Target: the fibronectin type-III domain-containing protein from Ectocarpus (possibly a single domain of it).

Target sequence: MAVPQLQFKDCELDSITLSWERAEGTGYKLEFREILVSDWAGCRSIAIAPEQSSSTEMSTKVTGLNPSSSYIFRLYTVTAAGQEVGPGPEIAFDTEVVSCAPTNKSCCTIS

Starting nanobody, numbered sequentially along the chain: DVQLQASGGGSVQAGGSLRLSCVASQNVFGNNQSGWYRQVPGSQRERVALIAGDVIKYAGSVEGRFTISRDNAKNSIYLQMNNLKPEDSAVYYCRALAAYEYWGQGTQVTVSS

Predicted complex (target, then binder):
């Protein structure tokens, strides 16, 4: 059973927005971790309800992320009975970068 | 194992143009995030442009002057740099973010006033 491919839509300092093609009659689970963490044990995840409109595109904004960081994601579909199917392909994207003007050191924040 | 080879740097007068190329040893530029970064001595590496699928983002300092593009048939990304300014002088690096992070060796861009 094919799990949709995740696509990049946007990023901010603390978030990444992803999209994928709607899978018929399913909810989803999105797992994610910093790419530097070498495995998925204890990874964060979010549950995504089945699509409620006629749209063919699903979208979610993943928040609580560190700036200037790379995150790797994988998606499951979830049946009405709660069965998880997947994961789909892993893919990685960056959050937005912290930038500082050369003359203003007080604006630089590393977290 | 992926290797990225950056080229196209050089010296130009302010207002000039350069086109950077980055070729990969295998196909890594499609839906995966890739882009161009630059670094001057004593500063952190700065993202200049990214491309991921159909989404393109630029640093504010280069928007309207630089254009990133991708040619999947040639396993390549490019950076067209127009209306170059002295502050654009840096080593430019290409990057591919697939299962791992891959960097090119860098190519020097020097813009004289």
């Amino acid at each position: 059973m094919a799990v949709p491919q995740l696509q990049f839509k946007d990023c901010e300092l603390d978030s990444i927005t992803l999209s994928w093609e709607r899978a018929e009659g399913t909810g989803y689970k999105l797992e994610f971790r910093e790419i530097l963490v070498s495995d998925w044990a204890g990874c964060r995840s979010i549950a995504i309800a089945p699509e409620q409109s006629s749209s063919t595109e699903m979208s979610t904004k993943v928040t609580g992320l560190n700036p200037s960081s790379s995150y790797i994601f994988r998606l499951y579909t979830v049946t009405a009975a709660g069965q998880e199917v997947g994961p789909g392909p892993e893919i990685a994207f960056d959050t937005e970068v912290v930038s500082c003007a050369p003359t203003n050191k007080s604006c630089c924040t590393i977290s | 194992d992926v290797q990225l080879q950056a080229s196209g740097g050089g010296s130009v007068q302010a207002g000039g143009s350069l086109r950077l190329s980055c070729v990969a040893s295998q196909n890594v530029f499609g839906n995966n995030q890739s882009g161009w970064y630059r670094q001057v001595p004593g500063s952190q590496r700065e993202r200049v442009a990214l491309i991921a699928g159909d989404v393109i983002k630029y640093a504010g300092s280069v928007e309207g002057r630089f254009t990133i593009s991708r040619d999947n048939a040639k396993n390549s990304i490019y950076l067209q740099m127009n209306n170059l300014k002295p502050e654009d002088s840096a080593v430019y690096y290409c990057r591919a973010l697939a299962a791992y992070e891959y960097w090119g060796q860098g190519t020097q861009v020097t813009v004289s006033s």

All structures here, and all verdicts on whether binding rises or falls, are computed rather than measured.

## Design 1: R95H

Q: The starting nanobody is the first template, the best design so far. Its Arg95, in CDR3, forms a salt bridge with target Asp94 and a hydrogen bond with target Ser70. Does the R95H variant show enhanced predicted affinity over the template?

A: No, greatly diminished. No reliable bound arrangement emerges. Histidine is shorter and mostly uncharged, so it probably cannot replace the salt bridge.

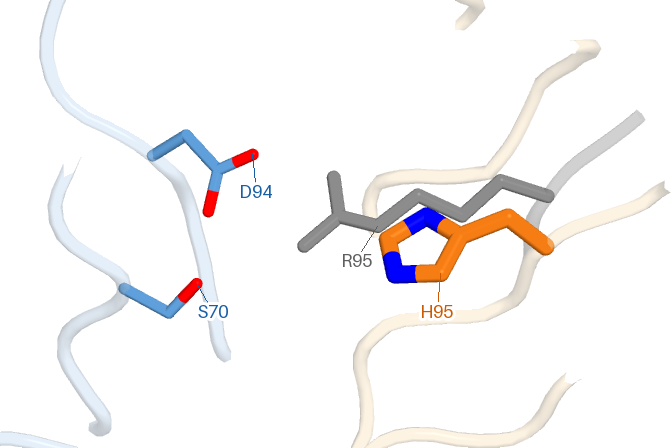
R95H near target Ser70 and Asp94, with the old side chain in gray, the new one in orange and target residues in blue. Each close-up shows one of several predicted models, with close polar atoms joined by dashes; the text goes by what most predictions agree on, which may be fewer bonds.

## Design 2: N32V

Q: Binder Asn32, in CDR1, only grazes target Ile91. In which direction does N32V push predicted binding?

A: Downward. Valine makes no lasting contact with the target. So faint a lost contact explains little, though a β-branched residue may suit the loop's shape less well.

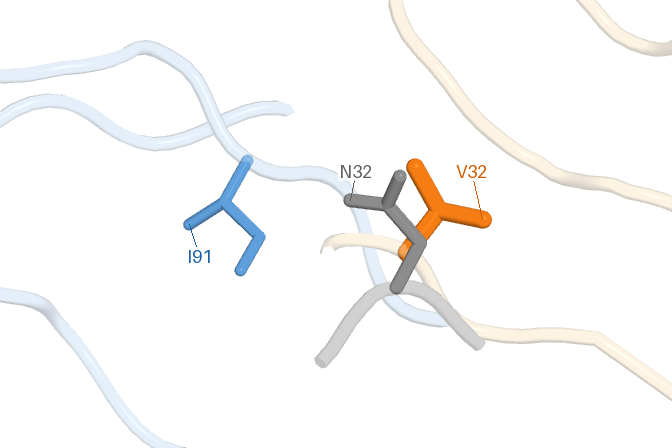
N32V beside target Ile91.

## Design 3: Y100I

Q: Binder Tyr100, in CDR3, has no stable contact with the target. Is the Y100I variant predicted to hold on more tightly?

A: Seemingly yes, and it becomes the template. Isoleucine brushes target Ile35. A smaller aliphatic side chain may sit more comfortably beside that hydrophobic loop residue, but the contact is too light to explain the gain fully.

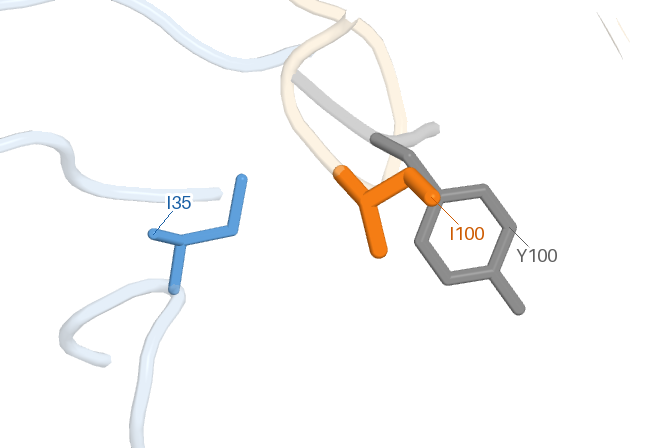
Y100I beside target Ile35.

## Design 4: G53Q

Q: Binder Gly53, in CDR2, makes no persistent target contact. Predicted gain, loss or no change from G53Q?

A: Gain, and the mutation joins the template. Glutamine hydrogen-bonds to the backbone of target Leu6 and Phe8 and packs against Gln7 and Phe93. Its amide can both donate and accept hydrogen bonds, which likely suits the exposed backbone where a target loop runs into a strand.

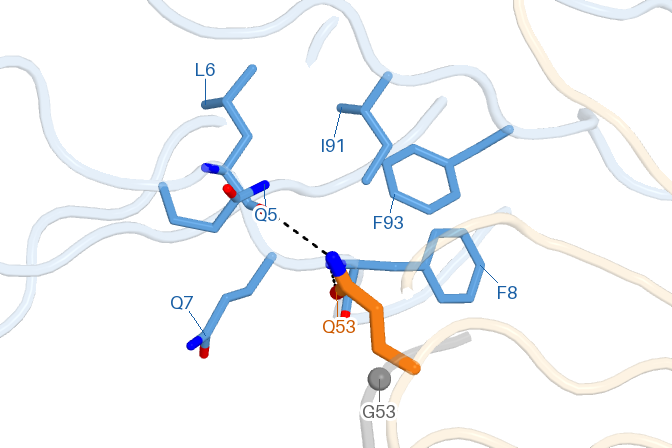
G53Q among target Gln5, Leu6, Gln7, Phe8, Ile91 and Phe93.

## Design 5: Q53N

Q: Binder Gln53 now links the target's Leu6 and Phe8 backbone with Gln7 and Phe93. Does Q53N make the modelled binder stickier?

A: No, far less sticky. Asparagine keeps the Phe8 backbone bond and the packing on Gln7, but loses Leu6 and Phe93. With the same amide on a chain one carbon shorter, it probably lacks the reach.

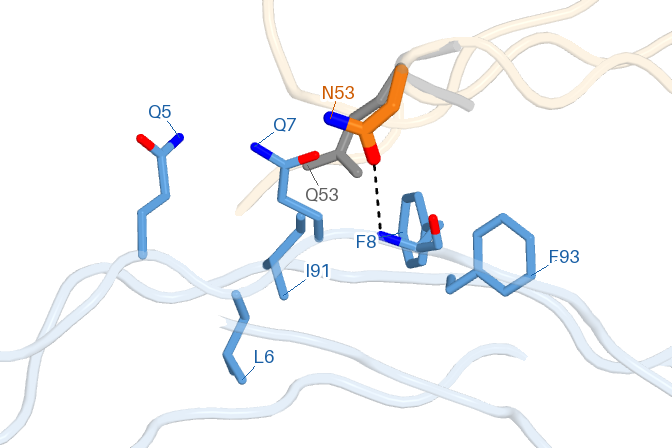
Q53N among target Gln5, Leu6, Gln7, Phe8, Ile91 and Phe93.

## Design 6: S34A+A98L

Q: Binder Ser34, in CDR1, has no regular target contact, while Ala98, in CDR3, skims target Ile35 and Ala92. Does S34A+A98L show enhanced predicted affinity over the template?

A: Yes, enhanced, and both mutations are carried forward. Ala34 still makes no regular contact, and Leu98 skims the same residues. The contacts do not explain the gain, and neither mutation can be credited alone.

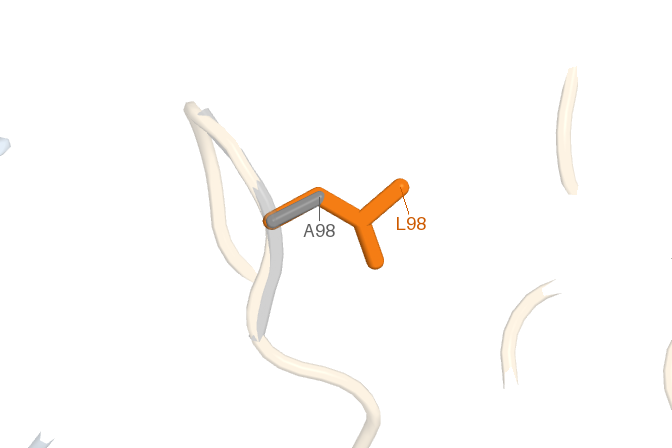
A98L, with no target residue close enough to be drawn.

## Design 7: R95N

Q: Binder Arg95 still pairs with target Asp94 and hydrogen-bonds to Ser70. In which direction does R95N push predicted binding?

A: Sharply downward, and the binder has no dependable placement on the target. Asparagine can form hydrogen bonds but, like histidine, lacks arginine's length and firm positive charge, which this site appears to need.

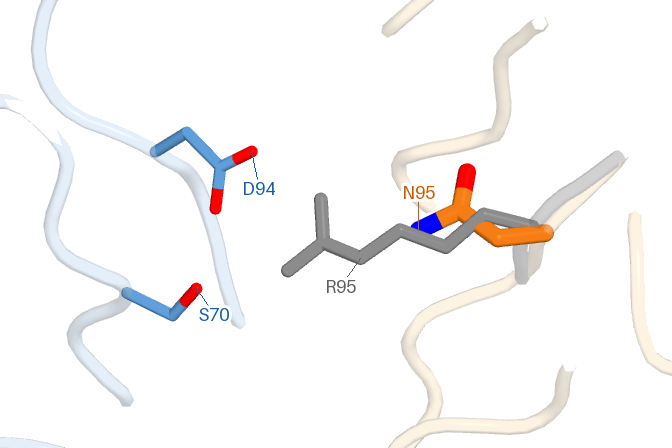
R95N laid onto the earlier design's pose, with target Ser70 and Asp94.

## Design 8: I100Y

Q: Binder Ile100 lightly touches target Ile35. Is the I100Y variant, which restores the original residue, predicted to hold on more tightly?

A: Seemingly not; its grip loosens greatly. Tyrosine also touches Ile35 lightly, so the contacts offer no explanation. Still, isoleucine is now favored over tyrosine in two different backgrounds.

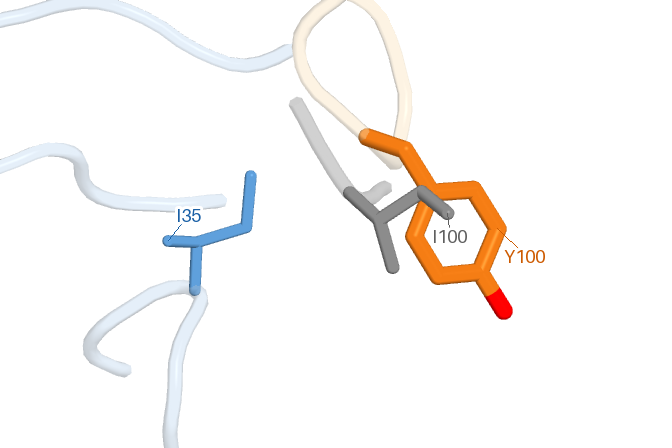
I100Y beside target Ile35.

## Design 9: Q53N

Q: In the template that includes Ala34 and Leu98, binder Gln53 still bonds to the target's Leu6 and Phe8 backbone and rests on Gln7 and Phe93. Predicted gain, loss or no change from Q53N here?

A: Loss. Asparagine hydrogen-bonds to and packs on target Gln7, giving up the Leu6, Phe8 and Phe93 contacts. Binder Leu97 also loses its packing on target Ser70. The shorter side chain again seems unable to span the site.

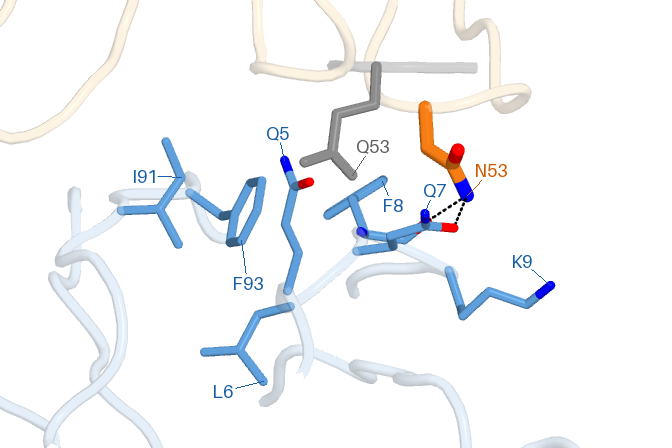
Q53N with target Gln5, Leu6, Gln7, Phe8, Lys9, Ile91 and Phe93.

## Design 10: Q53Y

Q: Binder Gln53 combines backbone hydrogen bonds to target Leu6 and Phe8 with packing on Gln7 and Phe93. Does Q53Y make the modelled binder stickier?

A: No, much less sticky. Tyrosine retains only the packing on Gln7. Its bulky, rigid ring probably cannot place a polar group where the target backbone needs one.

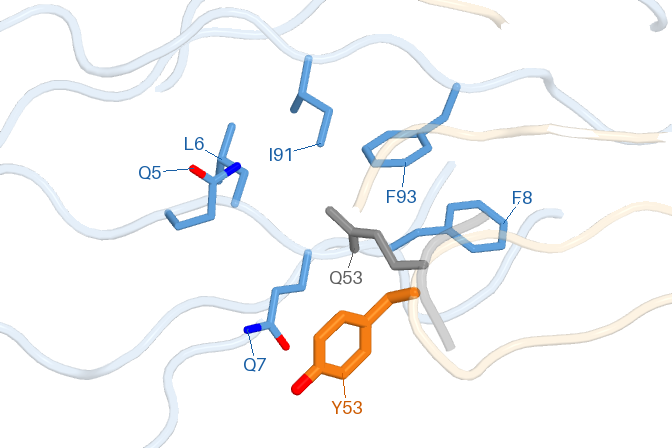
Q53Y among target Gln5, Leu6, Gln7, Phe8, Ile91 and Phe93.

## Design 11: A52V+L97A

Q: Binder Ala52, in CDR2, lies against target Phe8 and Phe93, and Leu97, in CDR3, against Ser70, Ala92 and Phe93. Does A52V+L97A show enhanced predicted affinity over the template?

A: No, diminished. Val52 keeps the phenylalanine contacts and binder Lys57 gains packing on target Phe8, but Ala97 merely grazes Ile35 and Ala92. Losing leucine's hydrophobic bulk is a plausible cause, although the two mutations are not tested separately.

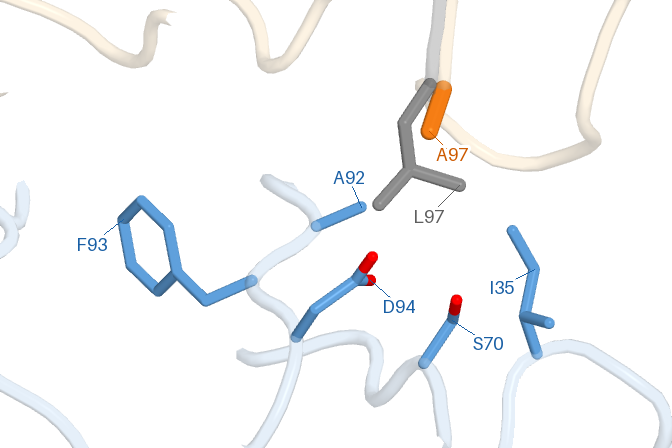
L97A with target Ile35, Ser70, Ala92, Phe93 and Asp94.

## Design 12: Q53D+L98A

Q: Binder Gln53 engages target Leu6, Gln7, Phe8 and Phe93, while Leu98 just brushes Ile35 and Ala92. In which direction does Q53D+L98A push predicted binding?

A: Downward. Asp53 keeps the Gln7 packing and the Phe8 backbone bond but misses Leu6 and Phe93, while Ala98 makes the same faint contacts as leucine. Aspartate is short, and its charged side chain cannot donate hydrogen bonds. That may matter, but either mutation could contribute.

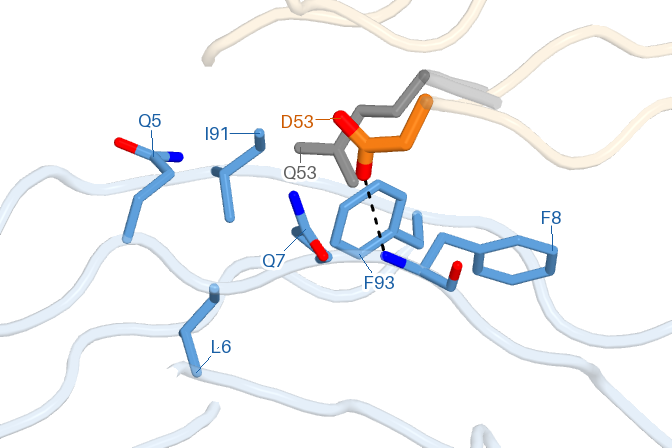
Q53D among target Gln5, Leu6, Gln7, Phe8, Ile91 and Phe93.

## Design 13: Q53L

Q: Binder Gln53 offers its amide to the backbone of target Leu6 and Phe8 while packing on Gln7 and Phe93. Is the Q53L variant predicted to hold on more tightly?

A: Seemingly not; its grip is far looser. Leucine packs only on Gln7, and the binder's framework Arg47 loses its packing on target Val97. Leucine is similar in size to glutamine but nonpolar, so it likely leaves the target's backbone groups without a partner.

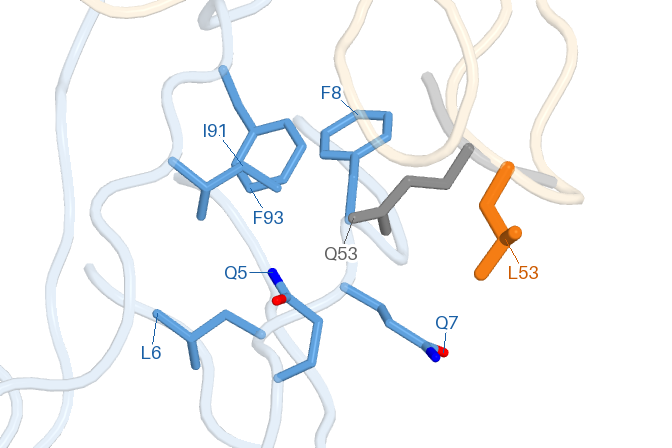
Q53L among target Gln5, Leu6, Gln7, Phe8, Ile91 and Phe93.

## Design 14: L97M

Q: Binder Leu97 sits against the target's strand residues Ser70, Ala92 and Phe93. Predicted gain, loss or no change from L97M?

A: A large loss. Methionine packs on Ile35 and Ser70, leaving Ala92 and Phe93, and binder Gln53 also loses contact with Phe93. Hydrophobicity alone seems insufficient: leucine's branched shape probably fits this surface better than a long, flexible chain.

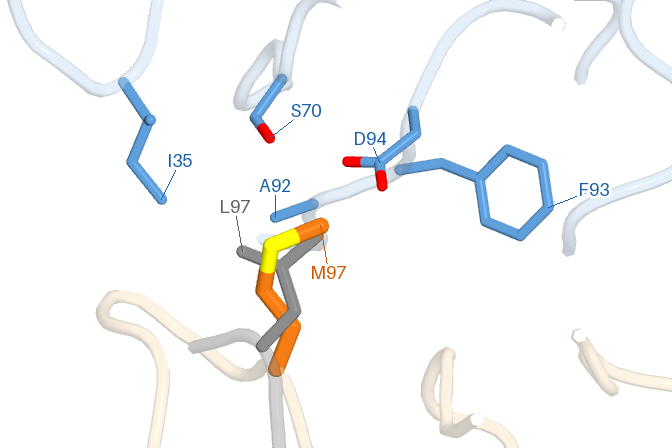
L97M with target Ile35, Ser70, Ala92, Phe93 and Asp94.

## Design 15: Q53N+L98A

Q: Binder Gln53 reaches target Leu6, Gln7, Phe8 and Phe93, and Leu98 skims Ile35 and Ala92. Does Q53N+L98A make the modelled binder stickier?

A: No, less sticky. Asn53 packs on Gln7 and Phe8 and bonds to the Phe8 backbone, again missing Leu6 and Phe93. Ala98 skims the same residues as leucine. Q53N alone already lowers predicted binding on this template, so the result says little about position 98.

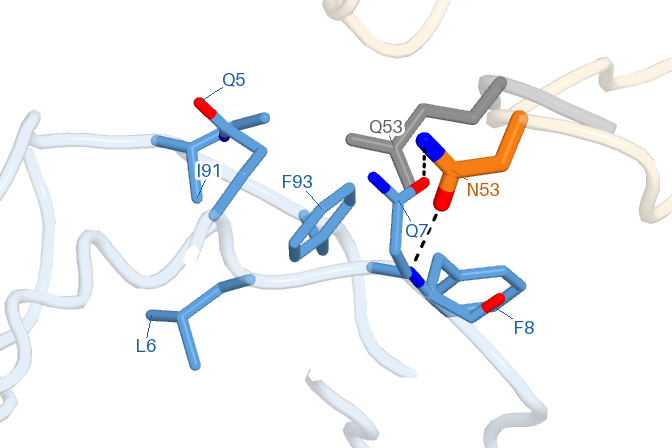
Q53N with target Gln5, Leu6, Gln7, Phe8, Ile91 and Phe93.

## Design 16: V55N

Q: Binder Val55, in CDR2, packs against target Phe8 and Lys9. Does the V55N variant show enhanced predicted affinity over the template?

A: No, diminished. Asparagine stays against Phe8 and adds a hydrogen bond to its backbone, but loses Lys9. The new bond probably does not repay the lost nonpolar packing and the cost of drawing an amide out of water.

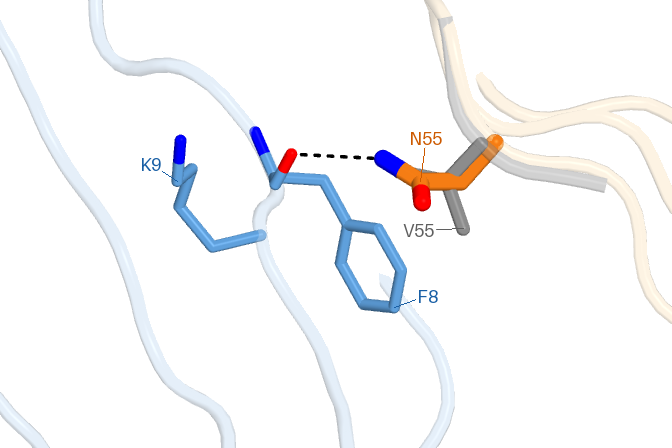
V55N beside target Phe8 and Lys9.

## The best design

Design 6 is the best overall, carrying S34A+G53Q+A98L+Y100I. Its interface is modelled with confidence, and it is predicted to bind far better than the starting nanobody.

Final sequence: DVQLQASGGGSVQAGGSLRLSCVASQNVFGNNQAGWYRQVPGSQRERVALIAQDVIKYAGSVEGRFTISRDNAKNSIYLQMNNLKPEDSAVYYCRALLAIEYWGQGTQVTVSS

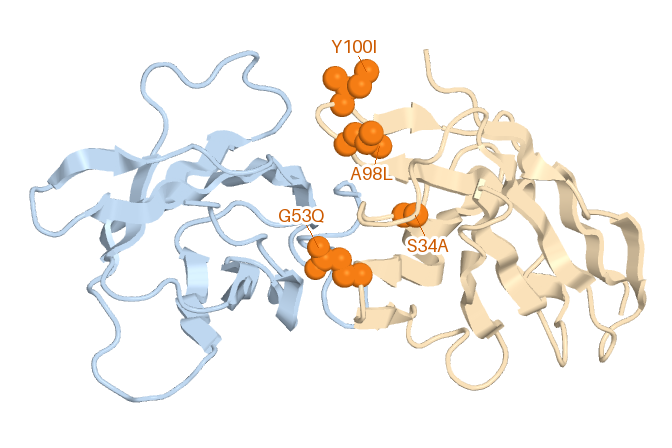
The final complex, with the target in pale blue, the binder in pale orange and the side chains that differ from the start as orange spheres.

## What this target wants

The predictions favor a binder that covers target Phe8 and Phe93 and meets the nearby acidic residues with positive charges. Binder position 95 favors arginine, long enough to reach target Asp94 and Ser70. Position 53 favors glutamine, whose length and amide suit the target's Leu6 and Phe8 backbone. Nonpolar packing comes from Leu97 on target Ser70, Ala92 and Phe93, Val55 on Phe8 and Lys9, and Ala52 on the phenylalanines.

Other binder residues support the modelled interface but are never mutated. Gln33 packs on target Phe93 and hydrogen-bonds to Asp94, while Arg47 and Lys57 form salt bridges with target Glu96 and Asp10, respectively. At the margin, the predictions favor Ile100, and Ala34 with Leu98 as a pair, for reasons the contacts leave unclear.

They disfavor shorter, neutral residues at binder position 95; shorter, aromatic or purely nonpolar replacements for Gln53; and methionine at 97, asparagine at 55, valine at 32 and tyrosine at 100.